Designing a minibinder against a Halobacteriales methyltransferase

The binder covers a patch of strands rich in glycine, alanine and isoleucine, along with neighbouring loops and helix edges, on methylated-DNA--protein-cysteine methyltransferase, a DNA repair protein from Halobacteriales.

Target sequence: MEPAGIYARAIDYLDRYVQVGLAGDRIIAVSFPETPANDAATDHPLLDRLEAYFEGEPVSFESETVALTMATDHRDVLETLRSVPYGEGITVEALTRMTPGLDPDAEADVRLVRSALAENPVPLVVPDHRVRDGPSGAPPGVEQKLRSIEGLA

Starting binder, 92 residues: GLSPRVLEEALIVFRKVALAAERAGVPDFRKLFDIYVALLLGEIDSYEQLLEAARFARRVFRDDPSLVRQIDRLIRLARRERRRARRGGPPN

The predicted pose of the binder on its target:
């Protein structure tokens, strides 16, 4: 069982830290600050996997346990997005179609999908950067670098 | 313990509060993050603990009307559910 807390590691490729918030073994937040939170720990197996990802290894985060404490409609979008593999890009329209109960011809459903992407608390682990024409929970410079790693341009 | 309805709303609000504190770089970020984790782990399980945490978050974000409205909604829900639990049944 892994301790709860905040973990961070400097990532040279980003010129930032990757920072993760954990509650037990569940990931509840991912961010990319220029300076880590005070007292952030630096040793955790998830940080090793994240570091490997930034070194170019095609690491999958689909099997990581994530706690998405949000309205069911936003959660369904983000859960659906988790199945999009490393190196594959989709559109907001495609994600809407893939999400059970949503219709890409309904403007409200497309707006809901865009909202869920913008409010994503765990970018990278929930791979909003693989949605080419949607917003991200990551800063724009970080989002572009994630896309570059995966060959999504 | 907290009713499931109150716990669900608390988790939604405190996720937003913790993320907002992180983005704003406020010195209270770590404490707000710890409150969110404590809710997830069931370590905050009384209405008194929750209301104390919500009042703290309200003070931190007193100049943010959107978060204040959400925190106040949580406070009202928590107070209502606490009254129901103390009476052991529906209000008159």
């Amino acid at each position: 069982m892994e301790p709860a807390g905040i973990y961070a590691r400097a990532i040279d490729y980003l010129d930032r830290y990757v920072q993760v918030g954990l509650a037990g073994d569940r990931i509840i937040a991912v961010s990319f600050p220029e300076t880590p939170a005070n007292d952030a720990a630096t040793d955790h197996p998830l940080l090793d996997r994240l570091e490997a990802y930034f070194e170019g290894e095609p690491v999958s985060f689909e099997s990581e346990t994530v706690a998405l404490t949000m309205a069911t409609d936003h959660r369904d979008v983000l859960e659906t997005l988790r199945s999009v593999p490393y190196g594959e890009g989709i559109t907001v329209e495609a994600l809407t179609r893939m999400t059970p109960g949503l219709d890409p011809d309904a403007e409200a459903d497309v707006r809901l999908v865009r909202s869920a992407l913008a409010e994503n608390p765990v970018p990278l682990v929930v791979p909003d950067h693989r949605v080419r024409d949607g917003p991200s929970g990551a800063p724009p410079g970080v989002e572009q670098k994630l896309r570059s790693i995966e060959g999504l341009a | 313990g907290l009713s499931p309805r109150v716990l669900e709303e608390a988790l939604i609000v405190f996720r937003k509060v913790a993320l907002a504190a992180e983005r704003a770089g406020v010195p209270d970020f770590r404490k707000l993050f710890d409150i969110y984790v404590a809710l997830l782990l069931g370590e905050i399980d009384s209405y008194e603990q929750l209301l104390e945490a919500a009042r703290f978050a309200r003070r931190v974000f007193r100049d943010d009307p959107s978060l204040v409205r959400q925190i106040d909604r949580l406070i009202r829900l928590a107070r209502r559910e606490r009254r129901r639990a103390r009476r052991g049944g529906p209000p008159n």

The binder meets this surface with helices 1 and 2. Every structure and every verdict on binding here comes from computation, not from experiment. Each step mutates the template, meaning the best design so far, and is judged against it. Residues belong to the binder unless marked as the target's.

1. Q: What does Leu40Val do in helix 2? A: Computed binding goes up sharply, and the variant becomes the template. Valine keeps leucine's packing against target Ala23 and Ile28, and a backbone hydrogen bond to target Arg26 appears. The shorter side chain may let the helix sit closer.

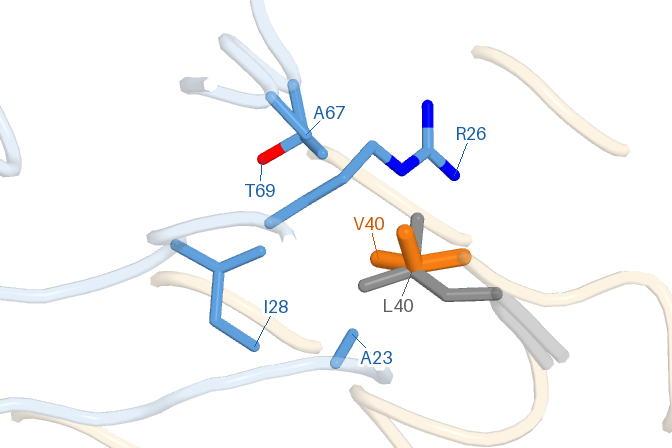
Leu40Val near target Ala23, Arg26 and Ile28, with the old side chain gray, the new one orange and target residues blue. Throughout, dashed lines are the polar contacts of just the one model drawn; the discussion ignores those that don't recur across predictions.

2. Q: How does Phe29His, in helix 2, fare? A: It is far less likely to bind, by the model, and is dropped. Phenylalanine rests against target Ile6 and Ala37. The histidine variant cannot be placed reliably, so its contacts offer no explanation.

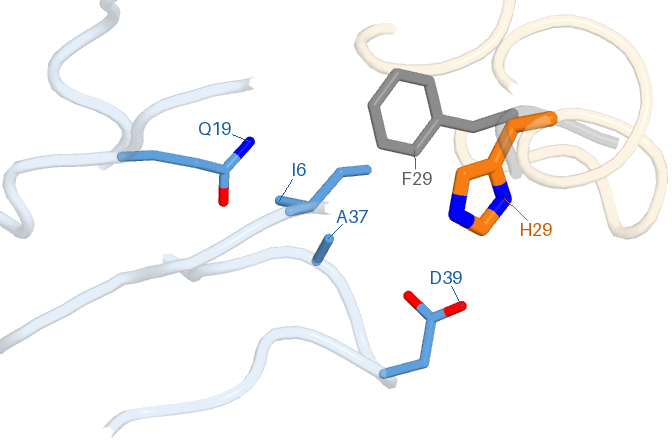
Phe29His beside target Ile6, Gln19 and Ala37.

3. Q: What follows from Tyr36His in helix 2? A: Computed binding goes up by a wide margin, giving a new template. Both rings lie against target Ile28 and Thr69 and hydrogen-bond to the latter. Ile12 now reaches target Met70 and Ala71, suggesting that the smaller ring lets helix 1 settle onto that loop.

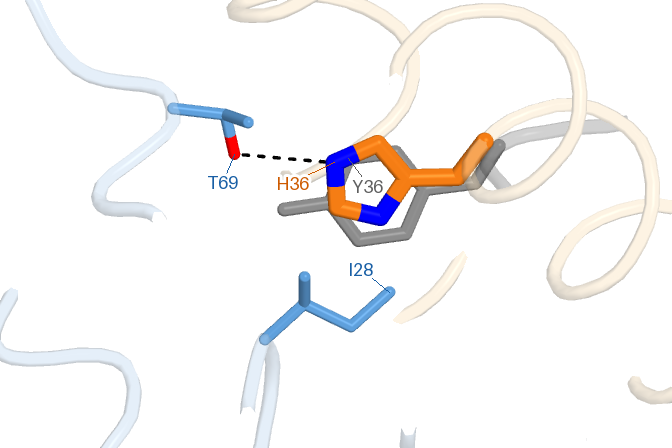
Tyr36His with target Ile28 and Thr69.

4. Q: What is the effect of Leu19Gln in helix 1? A: By the model, the variant is more likely to bind, and it is carried forward. Leucine has no lasting contact in this template, while glutamine grazes target Pro121. A polar group may suit this edge, though so light a touch explains little.

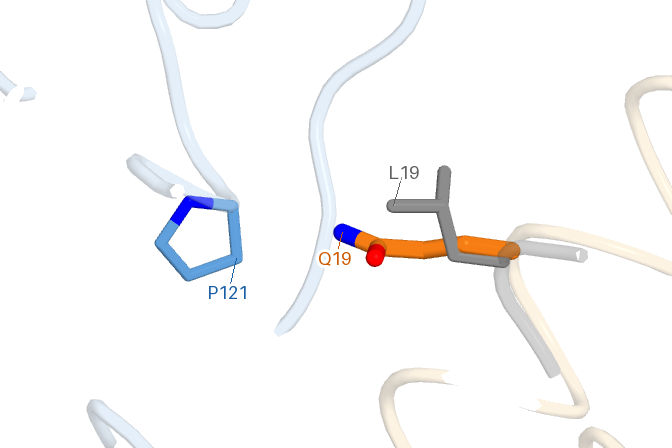
Leu19Gln next to target Pro121.

5. Q: How does Val37Asp, in helix 2, compare? A: Computed binding goes down steeply, so valine stays. It covers target Ala4 and Ala23, whereas the aspartate variant has no dependable placement. Burying a charge against those methyl groups is probably costly.

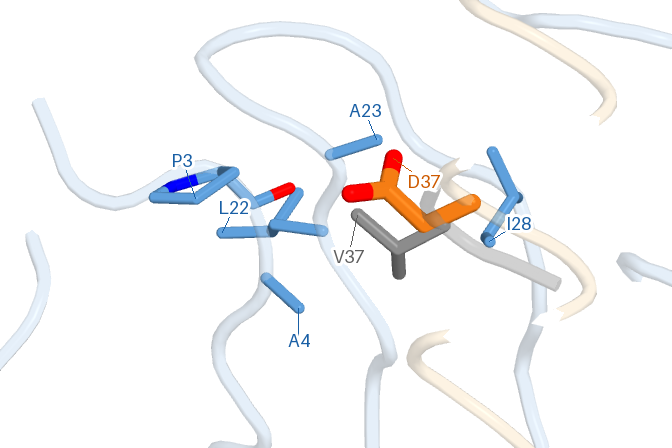
Val37Asp among target Ala4, Ala23 and Ile28.

6. Q: What happens with Phe33Ile in helix 2? A: The model rates it much less likely to bind, and the template stands. Phenylalanine spans target Gly5, Ile6, Gly21 and Ile28, of which isoleucine retains only Ile6. The glycines seem to leave a flat floor that needs a ring. New contacts from Arg15 to target Met70, and from Gln19 to target Glu119 and Pro121, do not compensate.

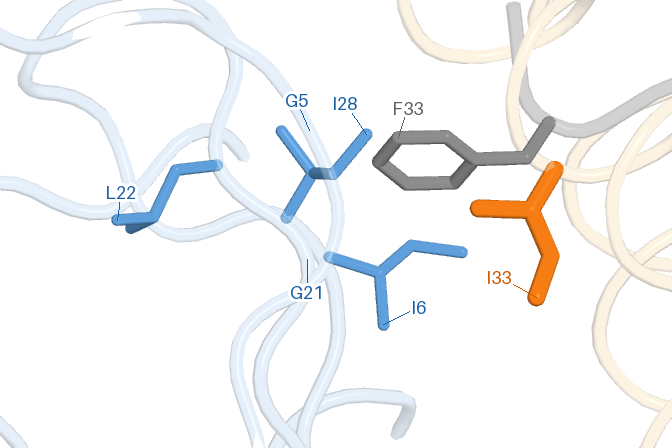
Phe33Ile over target Gly5, Ile6, Gly21 and Ile28.

7. Q: What do Glu8Asp and Leu11Phe in helix 1 do together with Phe33Tyr? A: Computed binding goes far down, and none is kept. Glu8 brushes target Met70, Ala71 and Thr72, aspartate only the last, and position 11 still meets target Thr69. Tyrosine preserves the ring's packing and adds hydrogen bonds to the backbone of target Gly5 and Leu22. Burying its hydroxyl may cost more than these repay, but no single mutation can be blamed.

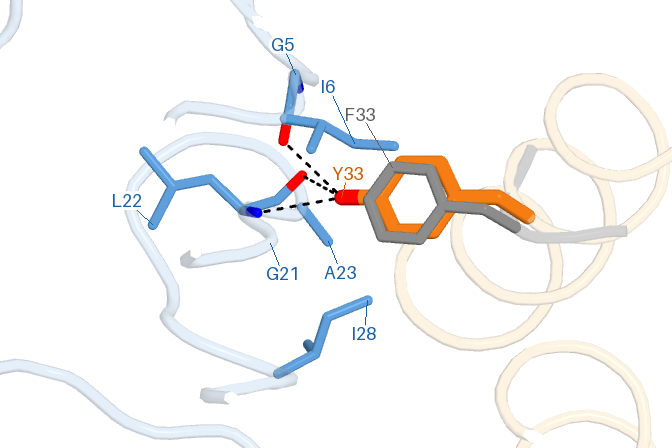
Phe33Tyr with target Gly5, Ile6, Gly21, Leu22 and Ile28.

8. Q: Where does Gln70Leu, in helix 4, leave the design? A: Computed binding holds roughly level, and the template is unchanged. Neither side chain has a steady partner on the target.

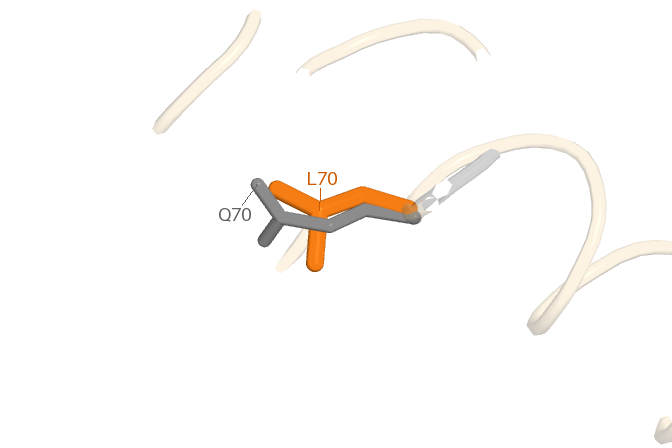
Gln70Leu, with no target residue near enough to show.

9. Q: What comes of Leu11Ala? A: The variant is about as likely to bind, by the model, and is not adopted. Alanine touches target Thr69 as leucine does, although Ile12 loses target Ala71. Bulk appears unnecessary at position 11.

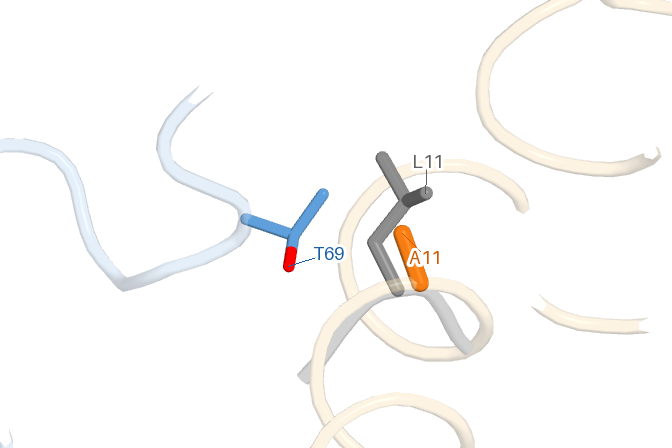
Leu11Ala beside target Thr69.

10. Q: How does Glu8Trp turn out? A: Computed binding hardly moves, so glutamate remains. Tryptophan trades glancing contacts for packing against target Thr69 and Arg75, and Arg15 picks up target Met70. Extra contact at this rim brings no evident predicted benefit.

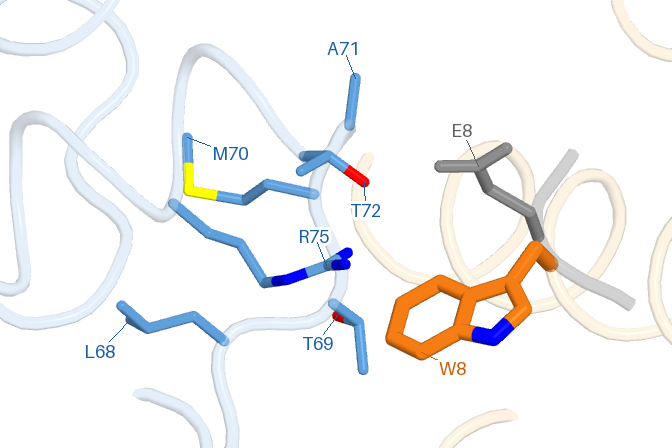
Glu8Trp near target Thr69, Met70, Ala71, Thr72 and Arg75.

11. Q: What does Val40Glu do? A: It makes the design far less likely to bind, by the model, and is discarded. Glutamate keeps valine's contact with target Ala23 and adds packing against target Ile28, a salt bridge and backbone hydrogen bond with target Arg26, and a hydrogen bond to target Thr69. Arg30 also bonds to the backbone of target Asn38. However, His36 loses its hydrogen bond to target Thr69, Ile12 leaves target Ala71, and Phe29 leaves target Ala37. The partly buried charge may compete with His36 and shift the binder.

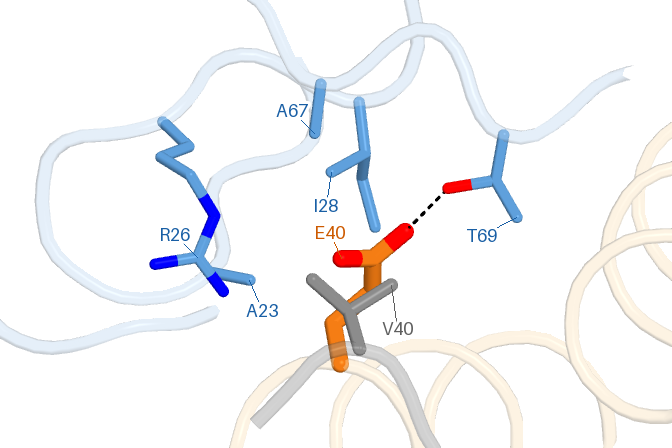
Val40Glu among target Ala23, Arg26, Ile28 and Thr69.

12. Q: How do Leu11Gln, Phe33Trp and Val40Glu fare in combination? A: Computed binding goes down heavily, leaving the template in place. Position 11 stays against target Thr69, while tryptophan exchanges target Gly5 for target Ala29. Glutamate again pairs with target Arg26, as His36 parts from target Thr69 and Ile12 from target Ala71. Val40Glu alone gives a large predicted loss, so the effects of the other two are uncertain.

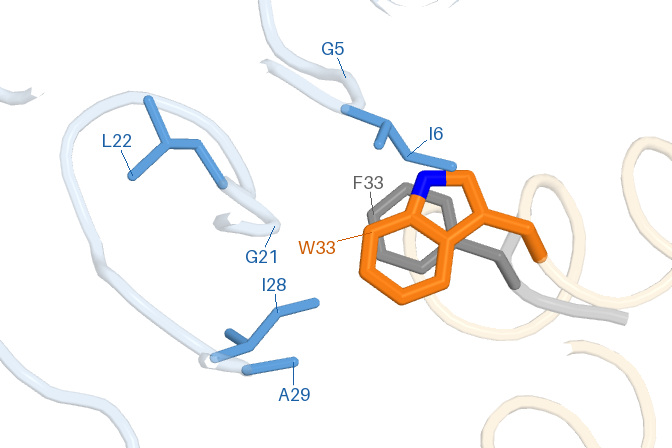
Phe33Trp with target Gly5, Ile6, Gly21, Ile28 and Ala29.

13. Q: What results from Val37Ala with Ser46Thr in a loop and Phe61Met in helix 3? A: Computed binding goes up, and all three enter the template. Alanine keeps target Ala23 but gives up target Ala4, and positions 46 and 61 make no steady target contact before or after. Closer seating or a change within the binder could be responsible, and the credit cannot be divided.

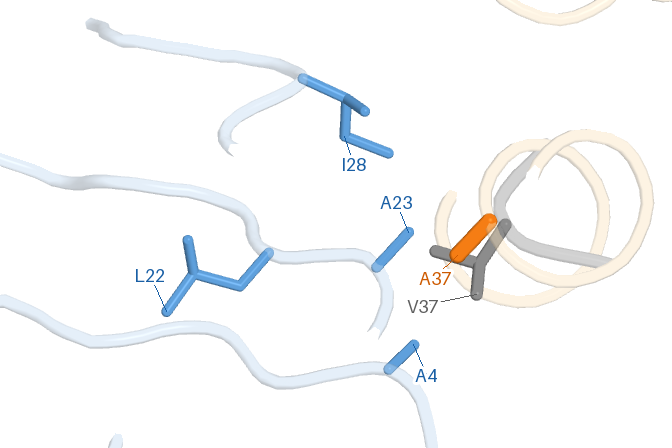
Val37Ala near target Ala4 and Ala23.

14. Q: What is the outcome of Phe29Glu? A: The model finds it about equally likely to bind, and phenylalanine is retained. Packing against target Ile6 and Ala37 gives way to faint contact with target Gln19 and Ala37, and Glu22 loses its hydrogen bond to target Gln19. The ring therefore seems dispensable here, and the contacts do not explain why histidine fares so differently on the earlier template.

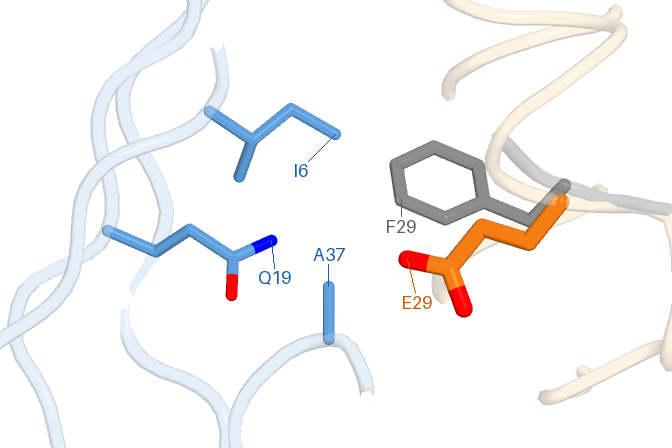
Phe29Glu beside target Ile6, Gln19 and Ala37.

15. Q: How does Glu8Ala compare? A: Computed binding is essentially unchanged, and the template stays. Glutamate only skims target Ala71 and Thr72, so little appears to be lost when alanine holds neither.

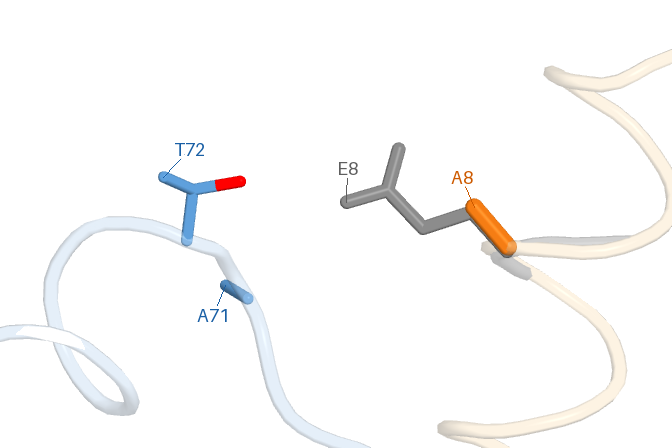
Glu8Ala with target Ala71 and Thr72.

16. Q: What follows from Phe33Gln? A: The design is much less likely to bind, by the model, and is set aside. No trustworthy arrangement emerges without the ring over target Gly5, Ile6, Gly21 and Ile28. A flexible polar amide is presumably a poor cover for this nonpolar floor.

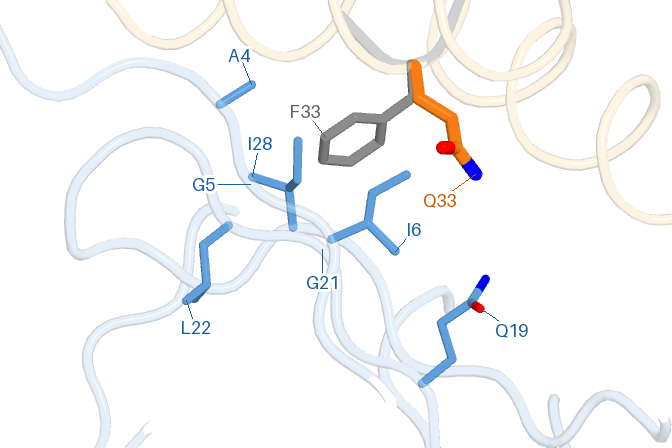
Phe33Gln laid onto the earlier design's pose, with target Gly5, Ile6, Gly21 and Ile28.

17. Q: What happens with Val26Asn, in the loop between helices 1 and 2? A: Computed binding stays about where it is, and valine is kept. Neither residue consistently engages the target.

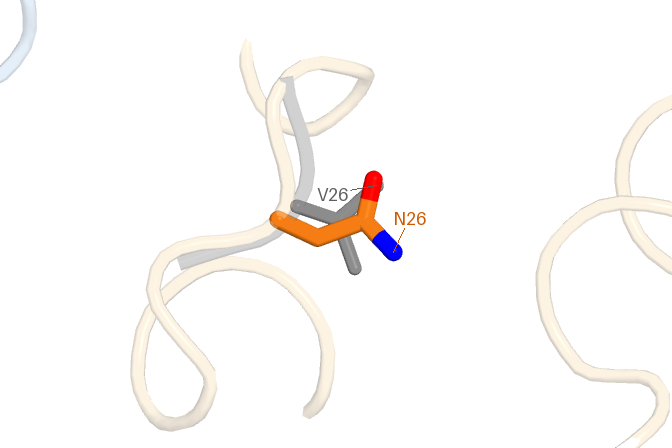
Val26Asn, with no target residue within drawing range.

18. Q: What is the effect of Arg82Glu in helix 4? A: The variant is roughly as likely to bind, by the model, and is not carried forward. The reversed charge sits at a position with no stable target contact in either form.

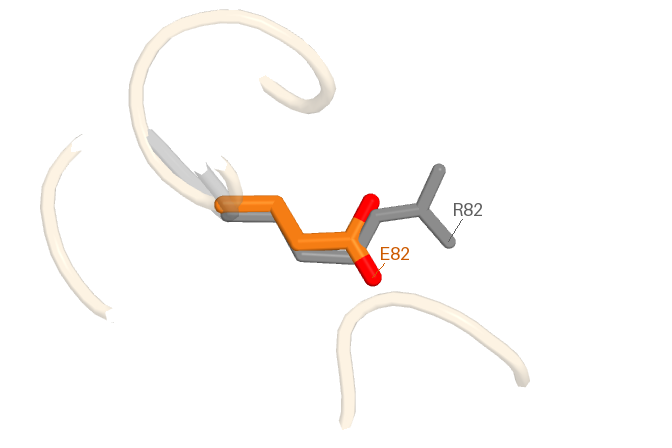
Arg82Glu, with no target residue close enough to appear.

The best design overall is the template from step 13, carrying Leu19Gln, Tyr36His, Val37Ala, Leu40Val, Ser46Thr and Phe61Met. By the model, it is far more likely to bind than the start, and its interface is predicted with confidence.

Final sequence: GLSPRVLEEALIVFRKVAQAAERAGVPDFRKLFDIHAALVLGEIDTYEQLLEAARFARRVMRDDPSLVRQIDRLIRLARRERRRARRGGPPN

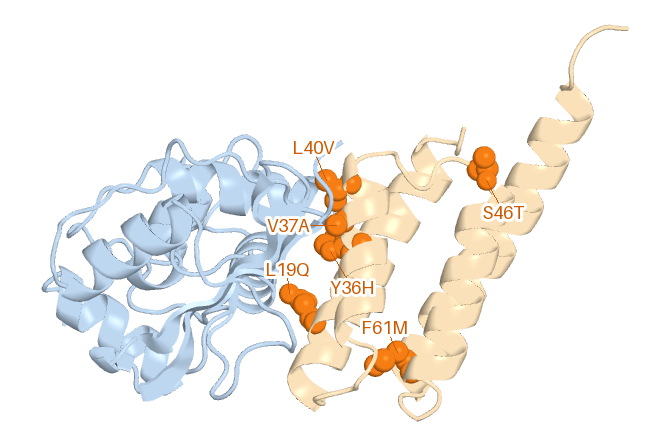
The final complex, with the target pale blue, the binder pale orange and side chains that differ from the start as orange spheres.

The predictions favor a binder whose helix 2 fits closely over the target's strands. Position 33 calls for phenylalanine across target Gly5, Ile6, Gly21 and Ile28. Positions 37 and 40 suit small nonpolar side chains, such as alanine and valine respectively, against target Ala23. At position 36, histidine is preferred to tyrosine for meeting target Ile28 and hydrogen-bonding to target Thr69.

Helix 1 supports the modelled interface, with Ile12 against target Met70 and Ala71, Arg15 bonded to the backbone of target Thr69 and paired with target Glu119, and Glu22 hydrogen-bonded to target Gln19 and Ser31. Glutamine is favored over leucine at position 19, while positions 8 and 11 tolerate alanine.

The predictions argue against acidic side chains at 37 and 40, even where a salt bridge forms, against histidine at 29, and against isoleucine or glutamine at 33. Tyrosine and tryptophan at 33 appear only in poorly rated combinations. Overall, they favor a snug, largely nonpolar centre over one with added polar contacts.